The target was a recombinase family protein from Nocardia, possibly a single domain of it, and the binder was a nanobody, numbered here sequentially along its chain.

Target sequence: MRCSDEALTVIIELYDAKWSYRRIAAVLNEKGLSTPAGTAPWNGAHVHRLVRTVGARETAAALGKPLVLNRR

Starting nanobody: EVQLVESGGGLVQAGDSLRLSCTASGRTSSSKSIAWFRQAPGKEREFVSVIVQSASYSDYADSVRGRFSISADSAKNTVYLQMNSLKPEDTAVYYCAVLKYSGDDDEFTASDFDHWGQGTQVTVSS

A model of the two together, with the target as the first chain:
Amino acid sequence: MRCSDEALTVIIELYDAKWSYRRIAAVLNEKGLSTPAGTAPWNGAHVHRLVRTVGARETAAALGKPLVLNRR
Amino acid sequence: EVQLVESGGGLVQAGDSLRLSCTASGRTSSSKSIAWFRQAPGKEREFVSVIVQSASYSDYADSVRGRFSISADSAKNTVYLQMNSLKPEDTAVYYCAVLKYSGDDDEFTASDFDHWGQGTQVTVSS
């Protein structure tokens, strides 16, 4: 199961903009976007897991914003 | 390398408006987070506002929410801070900066930013 295209785009763009996982989760919750499992609200662990998926990395690379995982 | 220059500061009366500009020289990514901070005499730099143009997202410190508006013109590599209903407590040197990496704190802190401009003075008299 995966999150919506809107949520994925927000995650990729804010990650590229150097926002922490917790802050990205807060933005997703403000926008009312669902987690992949349908469990709300988002937390930093959800974002951390999602940016490490093959689908997220492929989407980010296609957008020219590859997910550089040089943070914890 | 990014270099930021603030402009538009000045002396105004309480209730007036003022528009600050933060212009990037050199090449910048449209996905960068650009923030305004301010520093009043004898105080630490405090967060004012942030914009992420690529994600169409902006945020504000509670003390300025509803009075200040941040925007960007990517064609000019410029971020604007529109300051309305100015109060004497808004008096400060205003700085713009680029986010290095945000921490998990609820508020953005100055230590998370670099490429600071030299600042522009805003003085609001009663």
């Amino acid at each position: 199961m995966r999150c919506s295209d809107e949520a994925l785009t927000v995650i990729i763009e804010l990650y590229d903009a150097k926002w922490s996982y917790r802050r990205i989760a807060a933005v997703l919750n403000e926008k009312g976007l669902s987690t992949p499992a349908g469990t709300a609200p988002w937390n930093g662990a959800h974002v951390h897991r999602l940016v490490r998926t093959v689908g997220a990395r492929e989407t980010a690379a296609a957008l020219g914003k590859p997910l550089v995982l040089n943070r914890r | 390398e990014v270099q930021l220059v603030e402009s538009g500061g000045g002396l105004v009366q309480a209730g007036d408006s003022l528009r600050l500009s933060c212009t990037a020289s050199g090449r910048t990514s449209s996905s960068k987070s650009i923030a305004w901070f301010r520093q009043a005499p004898g105080k630490e730099r405090e967060f004012v506002s942030v914009i992420v143009q690529s994600a169409s997202y902006s945020d504000y410190a509670d003390s300025v929410r509803g009075r200040f508006s941040i925007s960007a013109d990517s064609a000019k590599n410029t971020v604007y801070l529109q300051m309305n209903s100015l109060k004497p407590e808004d008096t400060a040197v205003y700085y713009c900066a680029v986010l290095k990496y945000s921490g998990d704190d609820d508020e953005f802190t100055a230590s998370d930013f670099d490429h600071w401009g030299q600042g522009t003075q805003v003085t609001v008299s009663s």

All structures and binding outcomes described here were computed, and none was measured.

The starting nanobody served as the template, the running best design, for Y57F+D104K. In CDR2, Y57 had rested on target W19 and V27 and hydrogen-bonded to E30, while the backbone of D104 in CDR3 had bonded to target R22. Predicted affinity was lower. F57 lay against a different patch of the target (V10, E13, L14 and K31), and K104 hardly reached R22. Either the missing hydroxyl or a positive charge beside an arginine could have been responsible.

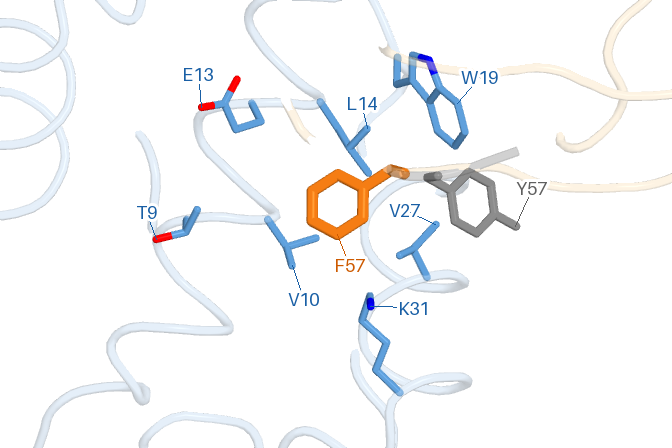
Y57F with target V10, E13, L14, W19, V27 and K31, showing the old side chain in gray, the new one in orange and target residues in blue. Each close-up shows one of several predicted models, with close polar atoms joined by dashes; some don't hold up in repeat predictions, and the text doesn't count them.

A55K+Y57V again replaced the tyrosine, together with A55, which had touched target E13 and bonded to it through the backbone. The mutant scored level with the template, which was retained. K55 found no stable partner, but V57 contacted target L14, W19 and V27. A smaller hydrophobic residue could apparently serve this patch without the bond to E30.

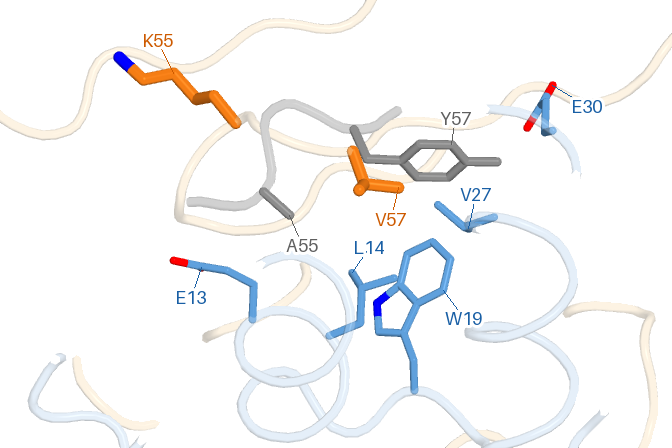
Y57V and A55K with target E13, L14, W19, V27 and E30.

L99S altered a CDR3 leucine that had lain against target K18. It was predicted to weaken binding severely, and no reliable complex emerged. As the only replacement, it showed that the leucine mattered, probably because serine is too short and polar to cover the hydrocarbon part of the lysine side chain.

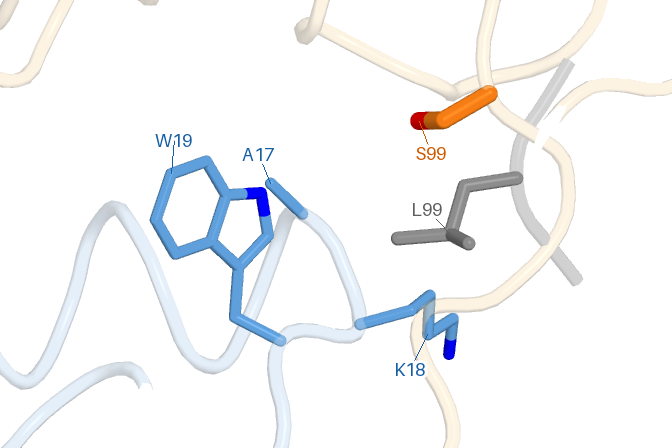
L99S with target A17, K18 and W19.

In K100A+D105K, the binder's K100 had only grazed target K18, and D105 had made a backbone hydrogen bond to target R23. The modelled interface improved, and this mutant became the template. Both new residues kept the contacts of the old ones, while the binder's V50 left target W19. Removing a positive charge near K18 may have helped, but the contacts offered no clear explanation, and neither replacement could be credited alone.

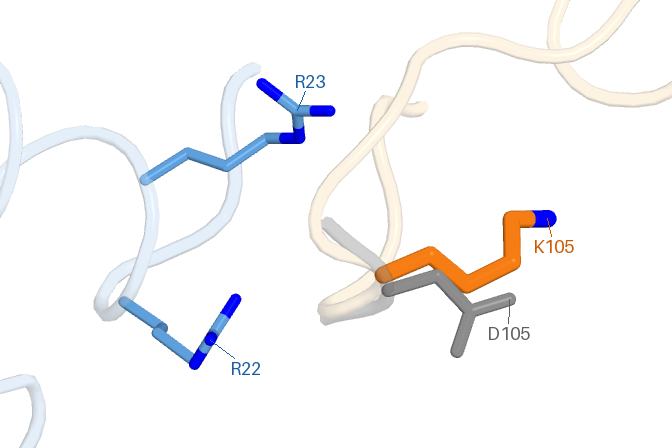
D105K with target R22 and R23.

S33Y+S102H exchanged two serines. S33 in CDR1 had hydrogen-bonded to target W19 and the backbone of A17, and S102 in CDR3 to the backbone of target K18 and S20. The mutant scored far below the template and could not be placed on the target with confidence. Serines bonding so close to the target's main chain probably left little room for rings.

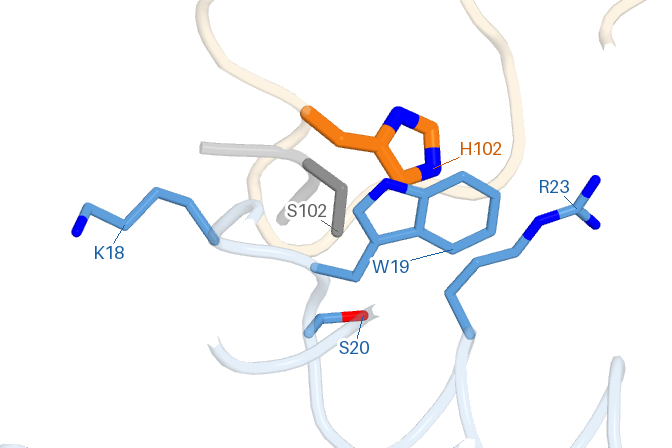
S102H with target K18, W19, S20 and R23.

Y101F+D106T came next. Y101 had rested on target S20, while D106 had formed a salt bridge with target R22 and a backbone bond to R23. Predicted affinity was essentially unchanged, and the template stayed. F101 spread across target K18, S20, R71 and R72, whereas T106 merely brushed R23. The wider packing may have offset the lost salt bridge, or neither change may have mattered much.

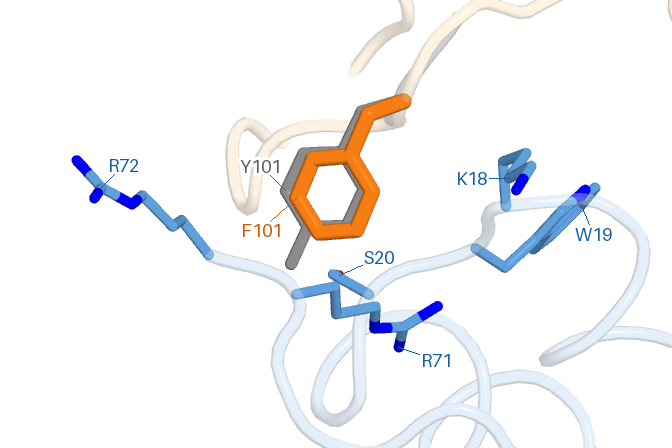
Y101F with target K18, W19, S20, R71 and R72.

S31K+S58T involved peripheral positions: S31 had skimmed target D16, A17 and K65, and S58 had no persistent contact. The pair was predicted to strengthen binding and was carried forward. The binder's new K31 only grazed target D16 and A17, T58 stayed clear, and D106 lost its backbone bond to target R23. Attraction between the lysine and the acidic target residues E13 and D16 was plausible, although its contribution was not separated from that of S58T.

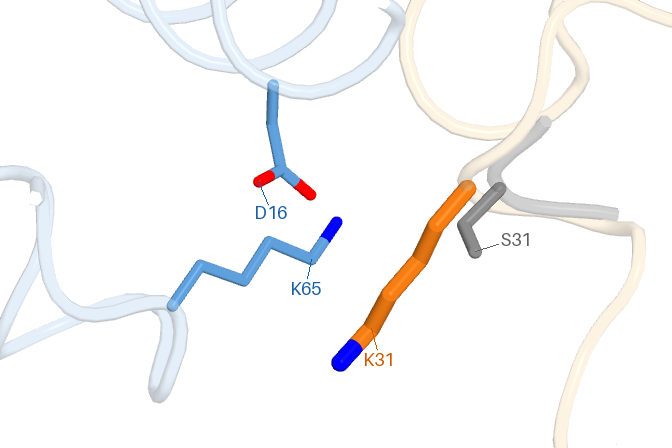
S31K with target D16 and K65.

In L99H+G103R, the leucine had been in contact with target K18 and W19, and the glycine backbone had bonded to target S20. The modelled interface deteriorated sharply, leaving no dependable pose. Histidine may have been a poor substitute for an aliphatic contact, and arginine brought bulk and positive charge close to an already basic surface.

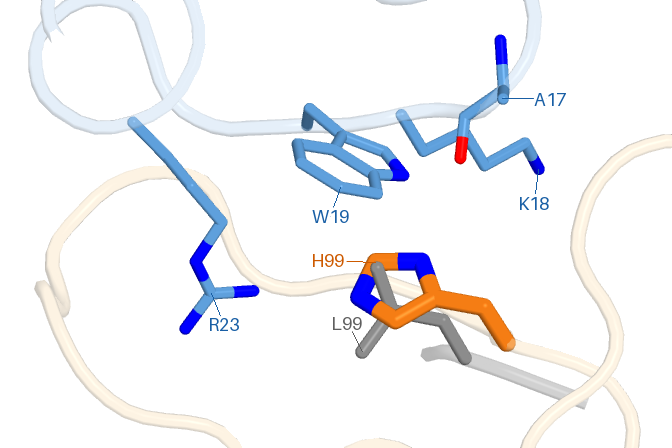
L99H with target A17, K18, W19 and R23.

A100Q+D104Y replaced an alanine at the fringe of target K18 and an aspartate that had hydrogen-bonded to target S20 and lain against R22, with a backbone bond to it. The mutant was expected to be a much weaker binder. Q100 remained marginal, while Y104 kept the bond to R22 and reached target Y21, G44 and H48. The binder's K32 gained a salt bridge to target D16 and V50 returned to W19, but A55 and Y101 lost packing and S102 lost its backbone bond to target K18. Accommodating the tyrosine may have pulled CDR3 out of register.

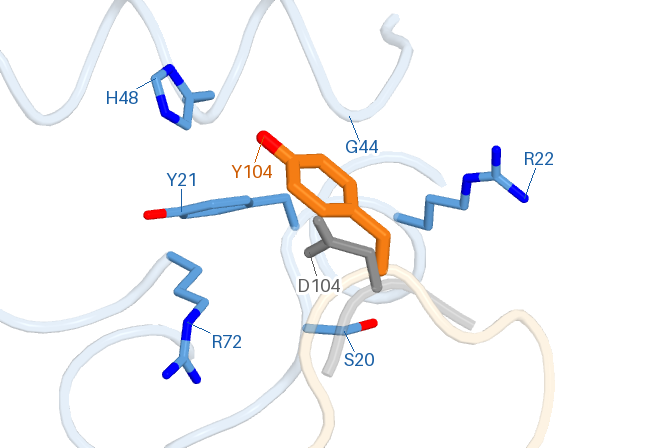
D104Y with target S20, Y21, R22, G44 and H48, the old binder laid onto the new pose.

S33A+V52W removed the hydroxyl that had bonded to target A17 and W19 and enlarged a valine seated against target L14, A17 and W19. Predicted affinity was far lower, and the binding mode was uncertain. Alanine cannot make the serine's side-chain bonds, and tryptophan probably overfilled the valine's space. Either could have sufficed.

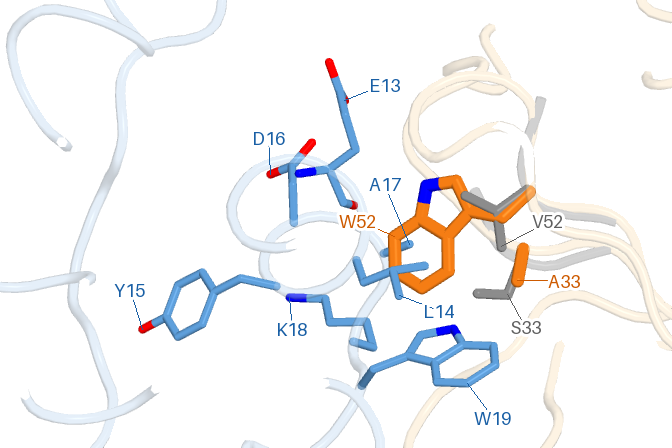
V52W and S33A with target L14, A17 and W19, the mutant laid onto the earlier design's pose.

S33D+F108I changed the same serine along with F108, which had lain against target W19 and R23. This combination was predicted to weaken binding greatly and gave no credible complex. Aspartate cannot donate a hydrogen bond to a backbone carbonyl as serine can, and isoleucine lacks the flat aromatic face that suits tryptophan and arginine neighbours.

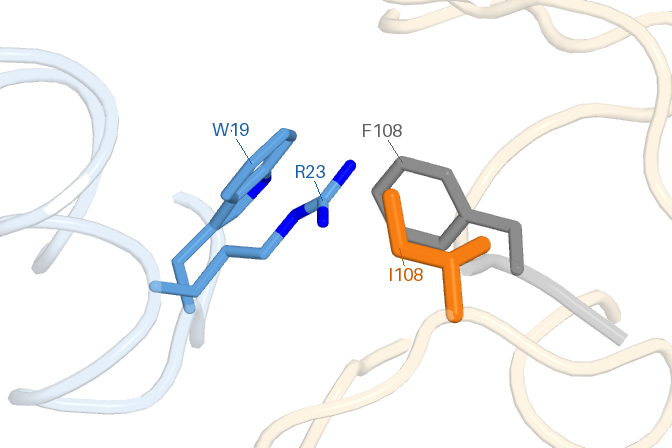
F108I with target W19 and R23.

S54A concerned a CDR2 serine that had both touched and hydrogen-bonded to target E13. The mutant scored above the template and replaced it. A54 still rested on E13, and the backbone of the binder's E107 regained a bond to target R23. The serine's hydrogen bond was thus dispensable, perhaps because it did not repay the cost of removing water from the two polar groups.

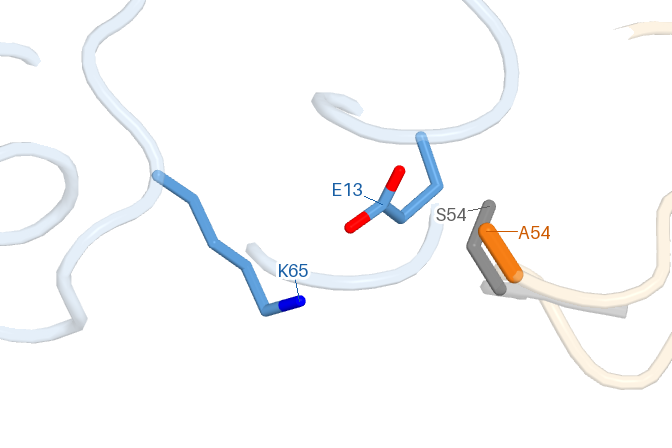
S54A with target E13 and K65.

In Y57L+G103D, the tyrosine had covered target W19 and V27, and the glycine had bonded to target S20. The modelled interface deteriorated markedly. L57 contacted target L14, W19 and V27, and D103 kept the backbone bond. However, the binder's K31 lost the salt bridge it had by then formed with target E13, and A54 and A55 came away from target E13 and L14. Since valine had made the same contacts at position 57 in a mutant with no predicted penalty, G103D was the likelier cause.

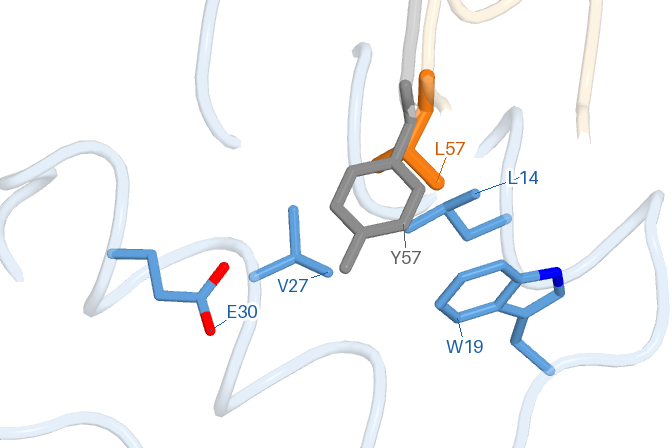
Y57L with target L14, W19, V27 and E30.

L99I+A100S made conservative changes to the leucine lying on target K18 and the alanine just touching it. The mutant was expected to be a far weaker binder, and its pose was unresolved. Alongside the serine and histidine results, this suggested that position 99 needed leucine's shape as well as its hydrophobicity, although A100S may have contributed.

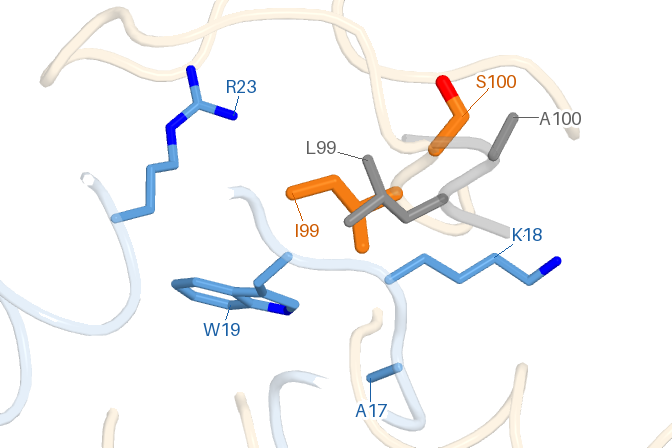
L99I and A100S with target A17, K18, W19 and R23.

Y57W+K105R enlarged both the ring on target W19 and V27 and the residue whose backbone had bonded to target R23. Predicted affinity was much lower, with no trustworthy placement on the target. The indole may have been too large for the patch, but an effect of the arginine could not be excluded.

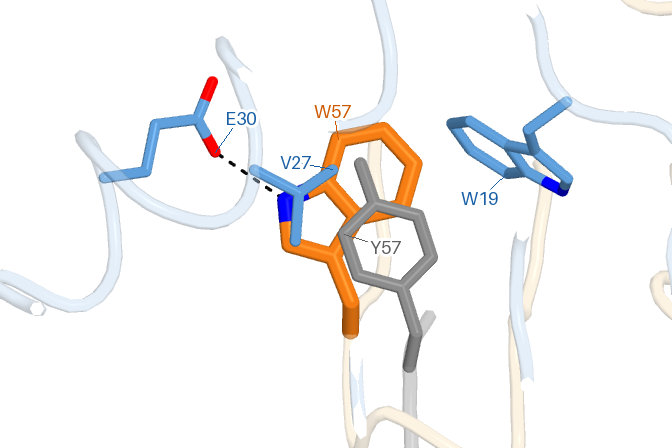
Y57W with target W19, V27 and E30.

G103N+F108M replaced the glycine bonded to target S20 and the phenylalanine against target W19 and R23. It scored well below the template, a large drop. The backbone of N103 bonded to target R23 instead of S20, M108 kept only W19, and the binder's S33 lost its bond to target A17. A shifted loop and the missing aromatic face probably disturbed the fit around W19.

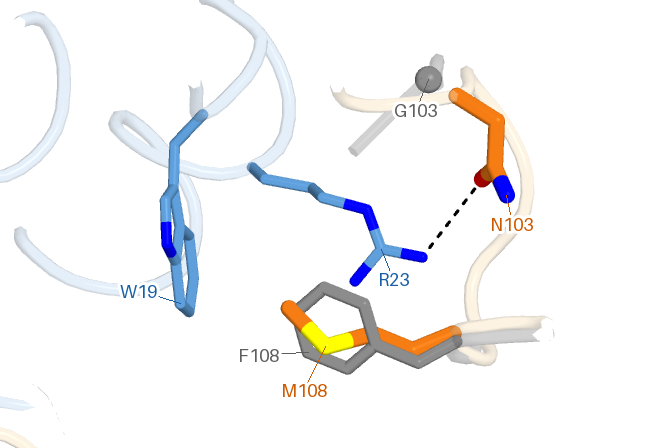
F108M and G103N with target W19 and R23.

Y57R+S102D introduced charges in place of the tyrosine on target W19 and V27 and the serine that had touched W19 and bonded to the backbone of K18 and S20. The pair was predicted to weaken binding drastically, and no convincing pose was found. Arginine was probably ill suited to the hydrophobic patch, as was a carboxylate pressed against the target's main chain.

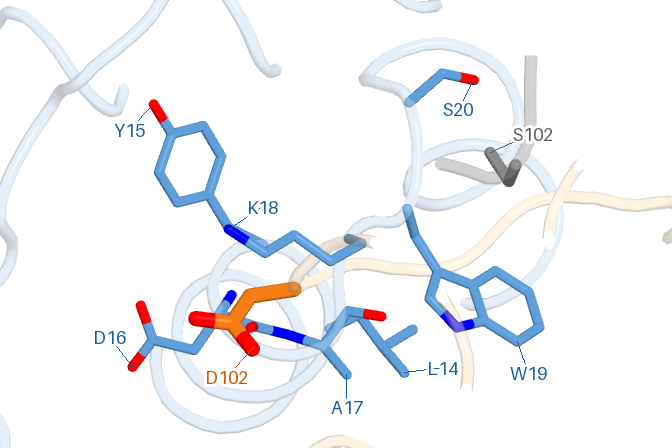
S102D with target K18, W19 and S20, the mutant laid onto the earlier design's pose.

In S33M+D106N, the serine had bonded to target A17 and W19, and the aspartate had paired with target R22. Predicted affinity was far lower, and the complex was poorly defined. Because the salt bridge had been given up in Y101F+D106T without net cost, suspicion fell mainly on the methionine, which was longer than serine and lacked its hydroxyl.

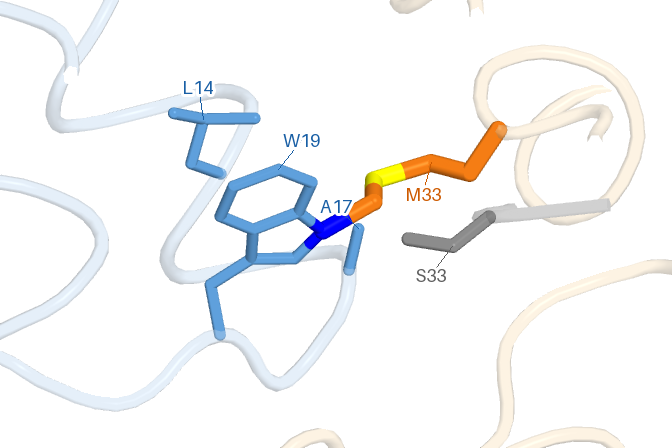
S33M with target L14, A17 and W19.

G103F changed only the glycine whose backbone had bonded to target S20. The mutant was expected to be a weaker binder. F103 lay against target W19 and R23 and made backbone bonds with K18 and S20, while the binder's D104 gained a salt bridge to target R22 and S56 a backbone bond to target K31. In exchange, S33 and V52 lost their hold on target A17, and L99 left K18. Making room for a side chain apparently displaced more valuable contacts, consistent with the lower predictions for every mutant replacing this glycine.

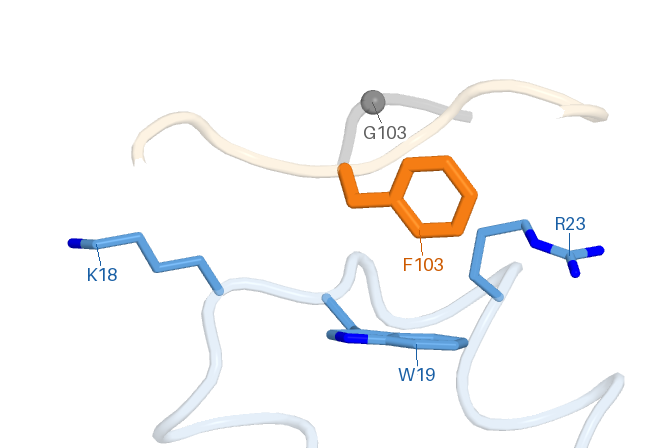
G103F with target K18, W19 and R23.

The best design was therefore the template carrying S31K+S54A+S58T+K100A+D105K. Its predicted affinity was far higher than that of the starting nanobody, and its interface was modelled with moderate confidence.

Final nanobody: EVQLVESGGGLVQAGDSLRLSCTASGRTSSKKSIAWFRQAPGKEREFVSVIVQAASYTDYADSVRGRFSISADSAKNTVYLQMNSLKPEDTAVYYCAVLAYSGDKDEFTASDFDHWGQGTQVTVSS

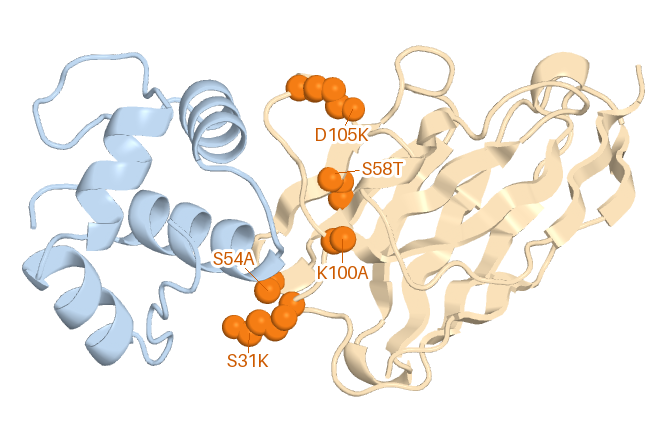
The final complex, with the target in pale blue, the binder in pale orange and side chains differing from the start as orange spheres.

Overall, the predictions favored a binder fitted closely around target A17 to S20, with W19 at the centre. The clearest requirements were leucine at binder position 99, against target K18, and glycine at 103, beside S20. Mutants with paired replacements also pointed to small hydroxyl-bearing residues at 33 and 102, a compact hydrophobic residue at 52, and an aromatic ring at 108 against target W19 and R23. Position 57 suited tyrosine or valine on target W19 and V27. Aspartate was preferred at 104 beside target R22, whereas the salt bridge from 106 appeared less essential.

The predicted gains came at the margins: alanine at 54 against target E13 and, each as part of a pair, lysine at 31 near the same glutamate with threonine at 58, and alanine at 100 with lysine at 105. The predictions disfavored added bulk or charge at the small central positions, and new contacts made at the expense of those with target A17 and K18.